Designing a minibinder against a Ruminococcus spore coat protein

Target sequence: MAKDDIFTPNFQQKSKTLKLLFEKGVTDEKSLLSLSTMQILQIATNYQEAFIISELQVNSKANKLYSYLGGNTNEQQSEVS

Starting binder sequence: SNAAASALMWAFLYAVPTLVDGAKENPGALEELRRVYRIVRRLAPKYLVRHVDNIFRNAERDIKELLEEAEAEAQ

In silico complex, binder last:
Amino acid sequence: MAKDDIFTPNFQQKSKTLKLLFEKGVTDEKSLLSLSTMQILQIATNYQEAFIISELQVNSKANKLYSYLGGNTNEQQSEVS
Amino acid sequence: SNAAASALMWAFLYAVPTLVDGAKENPGALEELRRVYRIVRRLAPKYLVRHVDNIFRNAERDIKELLEEAEAEAQ
Repeated sequence: MAKDDIFTPNFQQKSKTLKLLFEKGVTDEKSLLSLSTMQILQIATNYQEAFIISELQVNSKANKLYSYLGGNTNEQQSEVS
Repeated sequence: SNAAASALMWAFLYAVPTLVDGAKENPGALEELRRVYRIVRRLAPKYLVRHVDNIFRNAERDIKELLEEAEAEAQ
């Protein structure tokens, strides 16, 4: 039950979603953060992509975008300026 | 500046997914990734270098796997 309830994207899935965002003209942090929920649903081709876009937004707003993409979540202090 | 660092990182984030997604059609993808990585790593401010390294490591692993798949499929 629990492991089927959790979608944890791998790097390839995150990369494909980033490429999709670039193809749709979302090419910087400002444009990423400005996407509405409706726009995310229009960009995403499946629920996995929609989830990844929302996670990109959340992590970008929290200054954790690069940690999210790098996969080293336990060392987040290095993102502080 | 923070804006310059962000622009550098987003250029890296543009190059990496392009190379990963196109790796099966580009036998030079790994060499290209390494070239981009060396440039971005040298230009990145110190507080971003770990992130550049981590993202590169993920991309390098994925591209290697995709190139091996492409070689198997081409027989």

Every structure here is a prediction, and every verdict on binding is inferred from those structures rather than measured.

Design 1. With leucine in place of Ile55, in its third helix, should the binder be expected to bind worse than the starting design? Result: Yes, it is predicted to bind far worse. Ile55 lies against the target's Phe11 and Leu69, whereas the leucine variant cannot be placed on the target with any confidence. The two side chains are equally large and hydrophobic but branch at different carbons, which suggests that shape matters here. The starting design remains the running best.

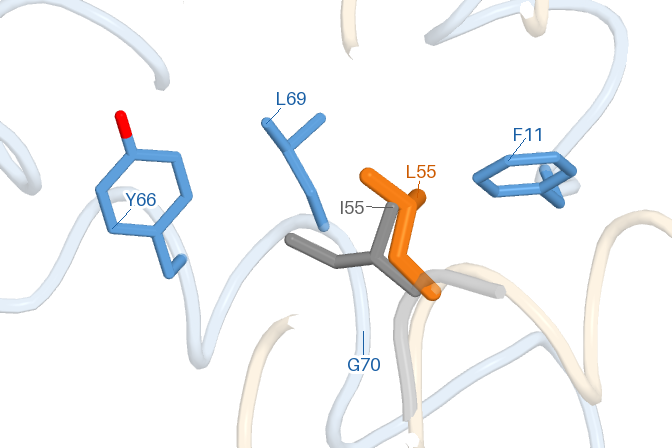
Leucine in place of binder Ile55, with the old side chain gray, the new one orange and the target's Phe11, Tyr66, Leu69 and Gly70 blue. Here and below, any dashes link polar atoms that lie close in one sampled model; the text follows the consensus of the predictions, so the two can differ.

Design 2. Would the binder lose grip with glutamate in place of Lys64, also in the third helix? Result: No, its predicted grip stays about the same. Neither side chain keeps a steady contact with the target, which probably explains why reversing the charge matters so little. Lys64 stays.

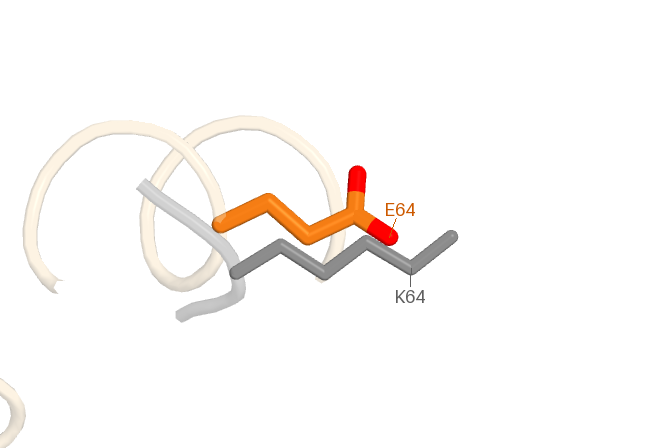
Glutamate in place of binder Lys64, with no target residue near enough to be drawn.

Design 3. Is the version with tryptophan in place of Ala59, in the third helix, a better binder than the running best? Result: No, it is predicted to be a far poorer one. Ala59 rests its methyl group on the target's Phe11, and with tryptophan the model finds no reliable binding arrangement. A large double ring probably cannot fit where alanine already reaches the target. The mutation is dropped.

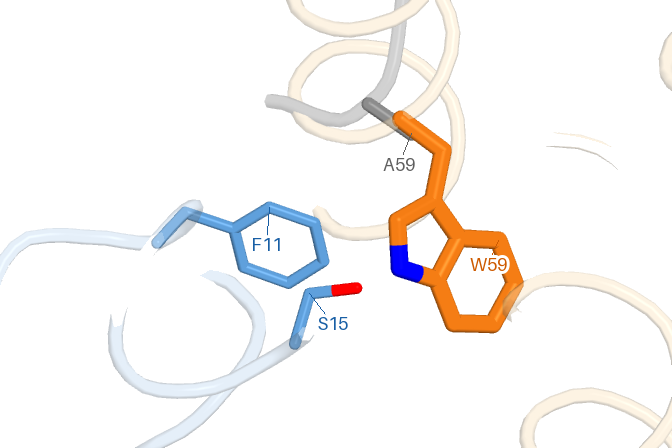
Tryptophan in place of binder Ala59, beside the target's Phe11 and Ser15.

Design 4. How does leucine in place of Asp62, in the binder's third helix, stack up against the running best? Result: Far ahead of it in predicted binding. Asp62 touches the target's Gln12 and forms a hydrogen bond to its backbone. Leucine gives up that bond but keeps the contact and also reaches the target's Phe11, while binder Val20 eases away from the target's Ser15. Covering more of the aromatic ring with a nonpolar side chain plausibly outweighs the lost bond. This design becomes the running best.

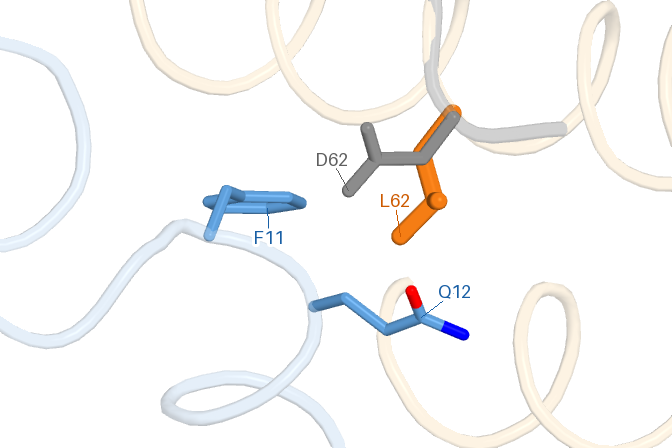
Leucine in place of binder Asp62, beside the target's Phe11 and Gln12.

Design 5. Up, down or flat: where does predicted binding go with isoleucine in place of Val20, in the binder's first helix? Result: Flat. Valine only grazes the target's Ser15, while the longer isoleucine reaches the target's Phe11. The new contact is chemically well matched but brings no clear gain, perhaps because other binder residues already cover that ring. Val20 stays for now.

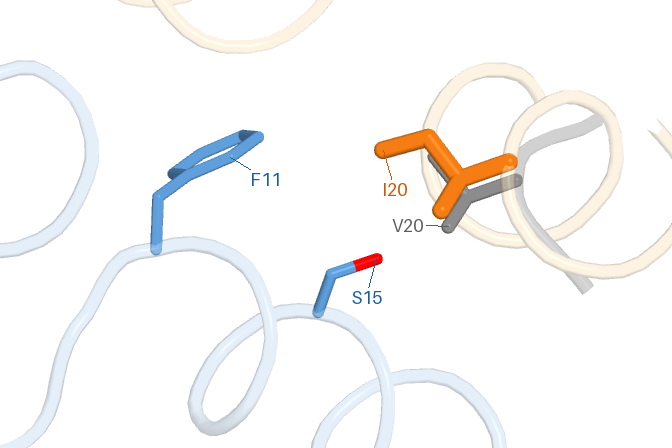
Isoleucine in place of binder Val20, beside the target's Phe11 and Ser15.

Design 6. Should the binder with threonine in place of Ile55 be expected to bind worse than the running best? Result: Yes, far worse, according to the prediction. In the running best, Ile55 sits against the target's Tyr66 and Leu69; with threonine, no dependable complex emerges. Threonine branches at the same carbon as isoleucine but is shorter and polar. Taken with the leucine result, this suggests that the site needs both isoleucine's shape and its hydrophobic bulk. Ile55 is retained.

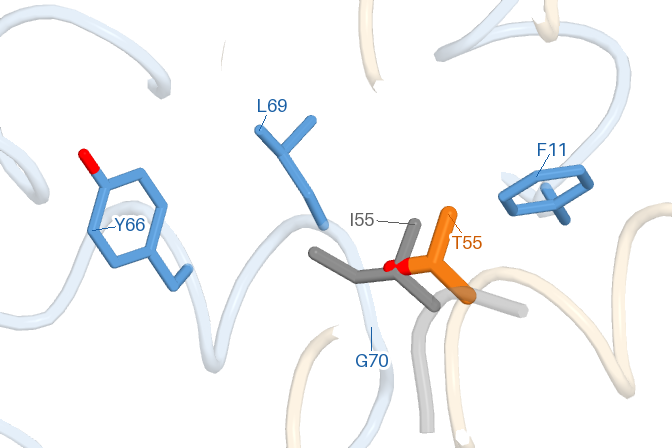
Threonine in place of binder Ile55, near the target's Phe11, Tyr66, Leu69 and Gly70.

Design 7. Would the binder lose grip with tyrosine in place of His51, in the third helix? Result: Yes, its predicted grip loosens greatly. Both rings lie against the target's Tyr66 and Ser67, so the contacts do not explain the drop. The longer tyrosine may fit less comfortably, but that is conjecture. His51 stays.

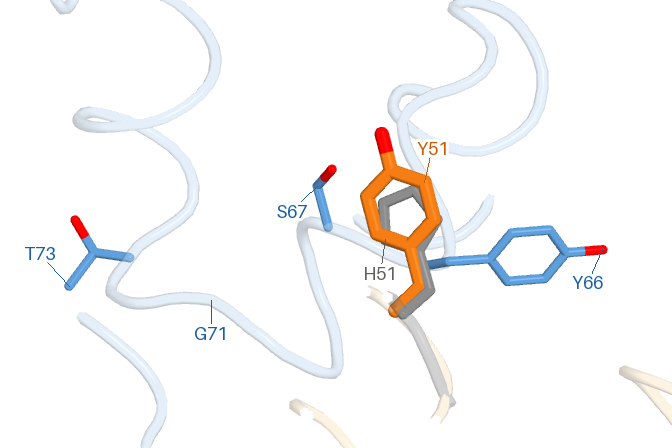
Tyrosine in place of binder His51, near the target's Tyr66, Ser67, Gly71 and Thr73.

Design 8. Is the version with threonine in place of Pro17, in the first helix, a better binder than the running best? Result: Yes, it is predicted to be the better binder. Threonine touches the same target residues as proline: Ser15, Leu18 and Lys19. The differences appear nearby, where binder Trp10 gains contact with the target's Leu18 and binder Leu13 with the target's Phe22, while binder Asp21 loses its salt bridge to the target's Lys19. Proline lacks the backbone hydrogen that helical bonding needs, so replacing it may let the helix settle more closely on this hydrophobic surface. The running best now carries Thr17 and Leu62.

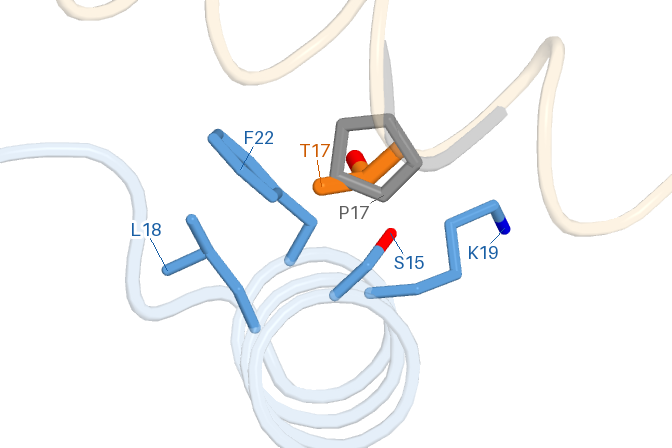
Threonine in place of binder Pro17, beside the target's Ser15, Leu18, Lys19 and Phe22.

Design 9. On this new background, how does glutamate in place of binder Lys64 stack up against the running best? Result: Roughly level in predicted binding. As before, neither residue steadily engages the target, and the position appears to tolerate either charge. The mutation is not adopted.

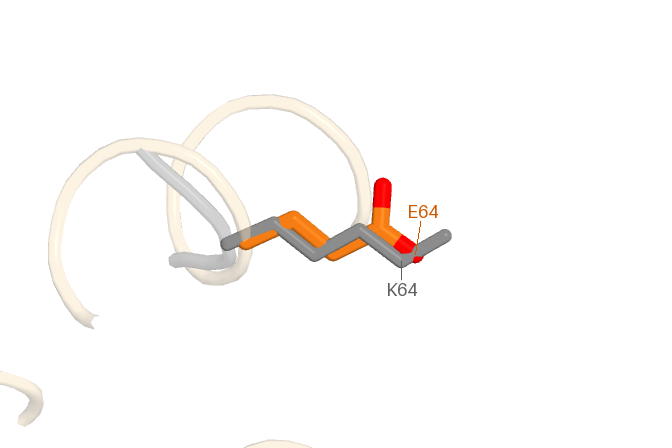
Glutamate in place of binder Lys64, with no target residue in drawing range.

Design 10. Up, down or flat: what does glycine in place of binder Ala59 do to predicted binding? Result: Flat. Without the methyl group, the contact with the target's Phe11 becomes faint, at no clear cost. Set beside the tryptophan result, this suggests that being small matters more here than the contact itself. Ala59 stays.

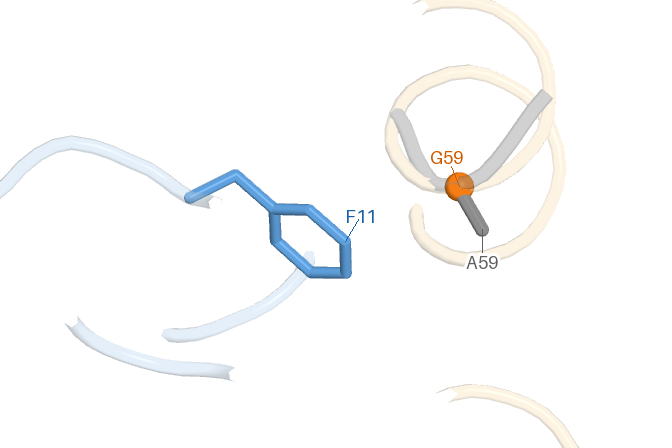
Glycine in place of binder Ala59, beside the target's Phe11.

Design 11. Should serine in place of Arg57, in the third helix, be expected to leave the binder worse than the running best? Result: No, it should bind about the same. Arginine merely brushes the target's Gly70, and serine has no lasting contact. So marginal a touch seems to contribute little. The running best is unchanged.

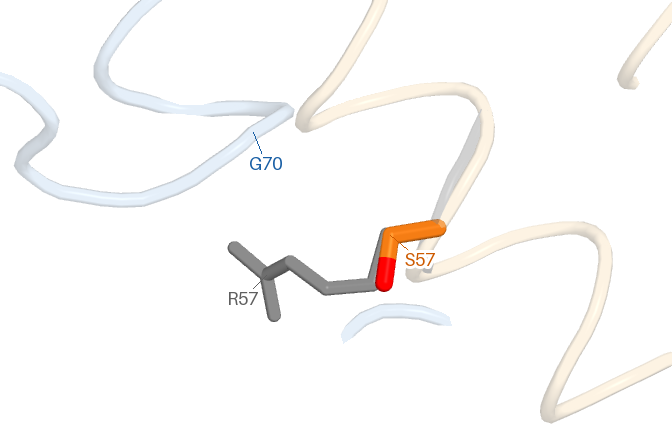
Serine in place of binder Arg57, near the target's Gly70.

Design 12. Would the binder lose grip with lysine in place of Arg50, in the third helix? Result: No, its modelled grip is about the same. Arginine has no steady partner on the target, and lysine only skims the target's Thr73 and Asn74. Exchanging one flexible, positive side chain for another at the rim probably changes little. Arg50 stays.

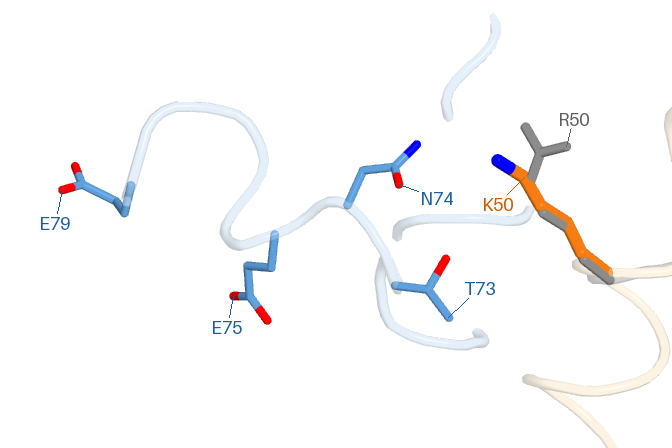
Lysine in place of binder Arg50, near the target's Thr73, Asn74, Glu75 and Glu79.

Design 13. Is a version with isoleucine in place of Val20, threonine in place of Glu32, aspartate in place of Leu62 and glutamate in place of Lys64 a better binder than the running best? Result: Yes, it is predicted to be better. Ile20 reaches the target's Phe11, while Asp62 gives up that ring and restores the hydrogen bond to the backbone of the target's Gln12. Binder Ile55 also gains contact with Phe11, and binder Ala59 slips away from it. Position 32, in the second helix, and position 64 have no steady target contact before or after.

No single mutation can take the credit. Ile20 and Glu64 were each neutral alone, Thr32 is untested alone, and Asp62 reverses an earlier large predicted gain. One possibility is that Ile20 takes over the covering of Phe11, freeing position 62 to hydrogen bond. All four mutations pass into the running best.

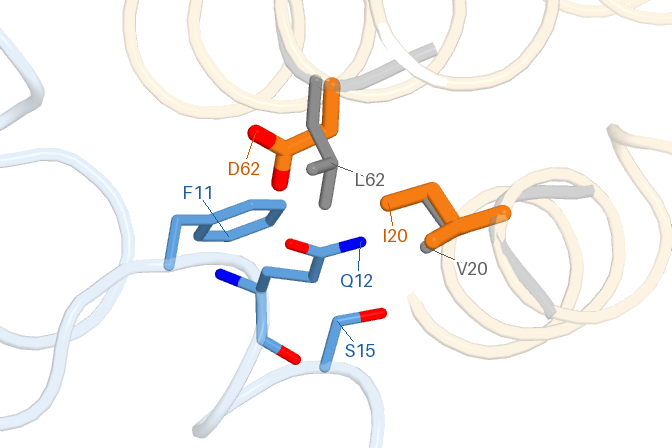
Aspartate in place of binder Leu62 and isoleucine in place of binder Val20, beside the target's Phe11, Gln12 and Ser15.

Design 14. How does a binder with tyrosine in place of Trp10, phenylalanine in place of Leu48, tyrosine in place of Asn58 and tyrosine in place of Ala59 stack up against the running best? Result: Far behind it in predicted binding. The model cannot settle on how this variant docks. In the running best, Trp10, in the first helix, spreads across the target's Leu18, Phe22, Thr27, Asp28, Glu29, Leu32 and Leu65. In the third helix, Leu48 touches the target's Tyr66, Asn58 touches its Phe11 and hydrogen bonds to its Leu69 backbone, and Ala59 grazes Phe11. A smaller ring at 10 or crowding at the other positions could be responsible, and bulk at 59 echoes design 3, but the effects cannot be separated. None of these mutations is kept.

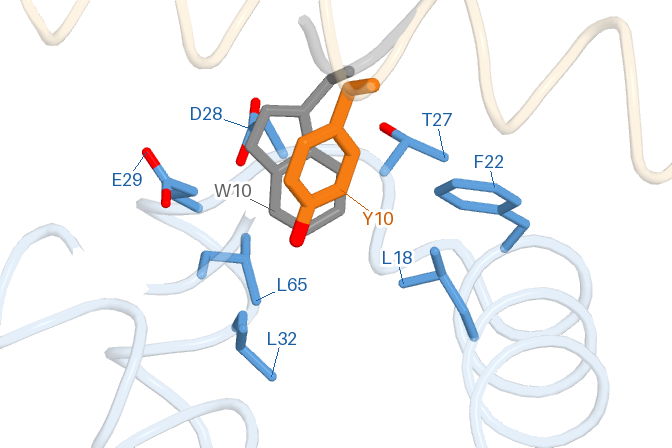
Tyrosine in place of binder Trp10, among the target's Leu18, Phe22, Thr27, Asp28, Glu29, Leu32 and Leu65.

Design 15. Up, down or flat: how does predicted binding respond when the binder has tryptophan in place of Tyr14, asparagine in place of Ile20, lysine in place of Ile55 and arginine in place of Asn58? Result: Sharply down. No trustworthy bound structure is found. Beforehand, Tyr14, in the first helix, rests on the target's Phe22, and Ile20, Ile55 and Asn58 all meet the target's Phe11, with the latter two also engaging its Leu69. Polar and charged side chains are likely a poor match for that hydrophobic patch, and position 55 has already proved sensitive, though no one mutation can be blamed. The running best stands.

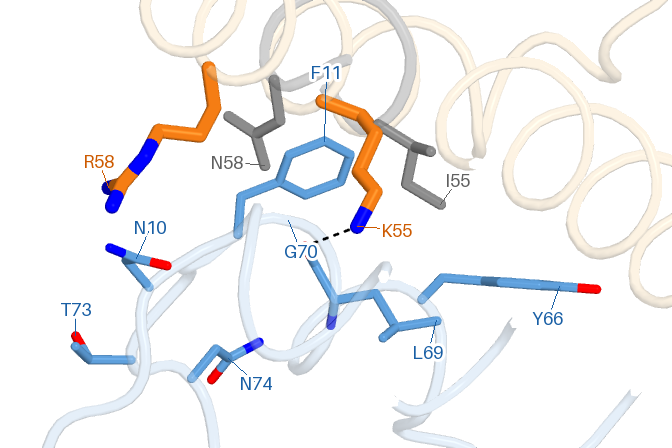
Lysine in place of binder Ile55 and arginine in place of binder Asn58, near target residues including Phe11, Tyr66, Leu69 and Gly70.

Design 16. Should the binder with arginine in place of Thr18, in the first helix, be expected to bind worse than the running best? Result: No, it should bind about the same. Thr18 touches the target's Lys19, whereas arginine holds no steady contact. Binder Asp21 regains its salt bridge to Lys19 and is no longer close to the like charge of the target's Glu23. Binder Thr17 picks up the target's Phe22 as binder Leu13 loses it. These shifts may cancel out, or each may count for little. Thr18 stays.

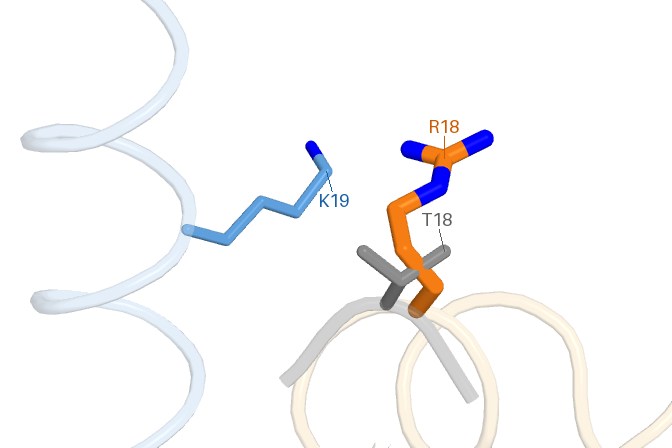
Arginine in place of binder Thr18, near the target's Lys19.

Design 17. Would the binder lose grip with lysine in place of Trp10, histidine in place of Thr17, glutamate in place of Asp21 and glutamine in place of Leu66? Result: Yes, its predicted grip loosens greatly. How this variant would sit on the target is left uncertain. In the running best, Trp10 covers the broad site around the target's Phe22, Leu32 and Leu65, and Thr17 meets the target's Ser15, Leu18 and Lys19. Asp21 touches Lys19 near the target's Glu23, and Leu66, in the third helix, just reaches the target's Gln12. Trading tryptophan's broad ring for a slender, charged chain is a plausible cause, but it is not tested alone. The mutations are discarded.

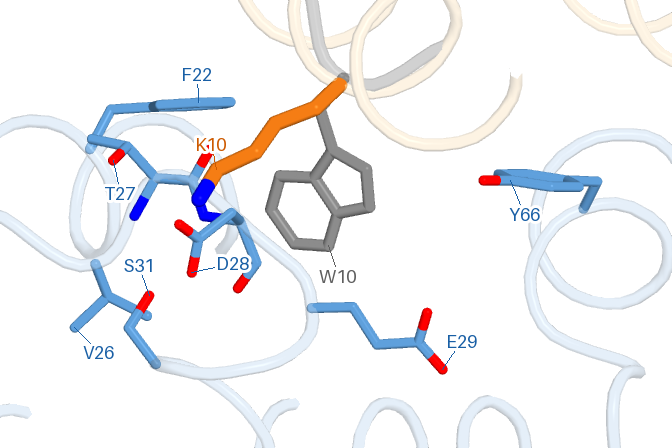
Lysine in place of binder Trp10, with the variant laid onto the earlier design's pose near target residues including Phe22, Val26, Thr27, Asp28 and Glu29.

The overall best is design 13, which has a confidently modelled interface and is predicted to bind far better than the start. It differs from the start by Thr17, Ile20, Thr32 and Glu64, with position 62 back at aspartate.

Final binder sequence: SNAAASALMWAFLYAVTTLIDGAKENPGALETLRRVYRIVRRLAPKYLVRHVDNIFRNAERDIEELLEEAEAEAQ

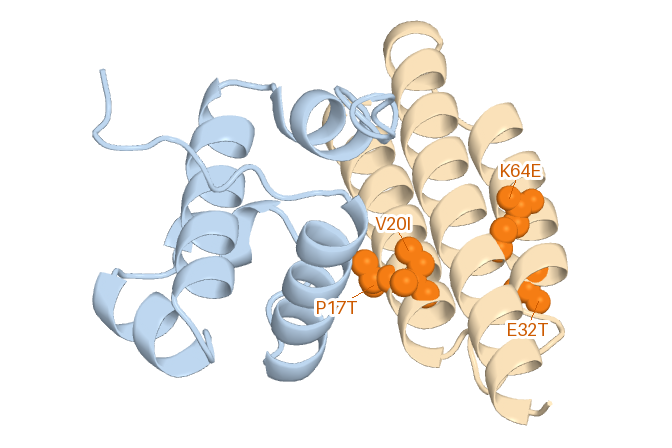
The whole final complex, with the target pale blue, the binder pale orange and the side chains that differ from the start as orange spheres.

What does this target want from a binder? The predictions favor a closely fitted, largely hydrophobic face built from the first and third helices. In the first helix, Trp10 makes the broadest contact, and Leu13 and Tyr14 join it on the target's Phe22, although none of the three is changed alone. Threonine is favored over proline at 17. The target's Tyr66 is met by binder Met9, Leu48 and His51, with histidine strongly preferred to tyrosine at 51.

Around the target's Phe11 and Leu69, the predictions favor isoleucine at binder position 55 and a small residue, alanine or glycine, at 59, while Asn58 supplies a hydrogen bond to the Leu69 backbone. Further nonpolar cover for Phe11 appears useful alongside binder Val16, whether from Leu62 or, in the best combination, from Ile20 with Asp62 bonding to the target's Gln12 backbone.

The predictions argue against leucine or threonine at 55, bulk at 59, and combinations that replace Trp10 or bring charged side chains onto the Phe11 patch. The mutations tried singly at binder positions 18, 50, 57 and 64 make little predicted difference.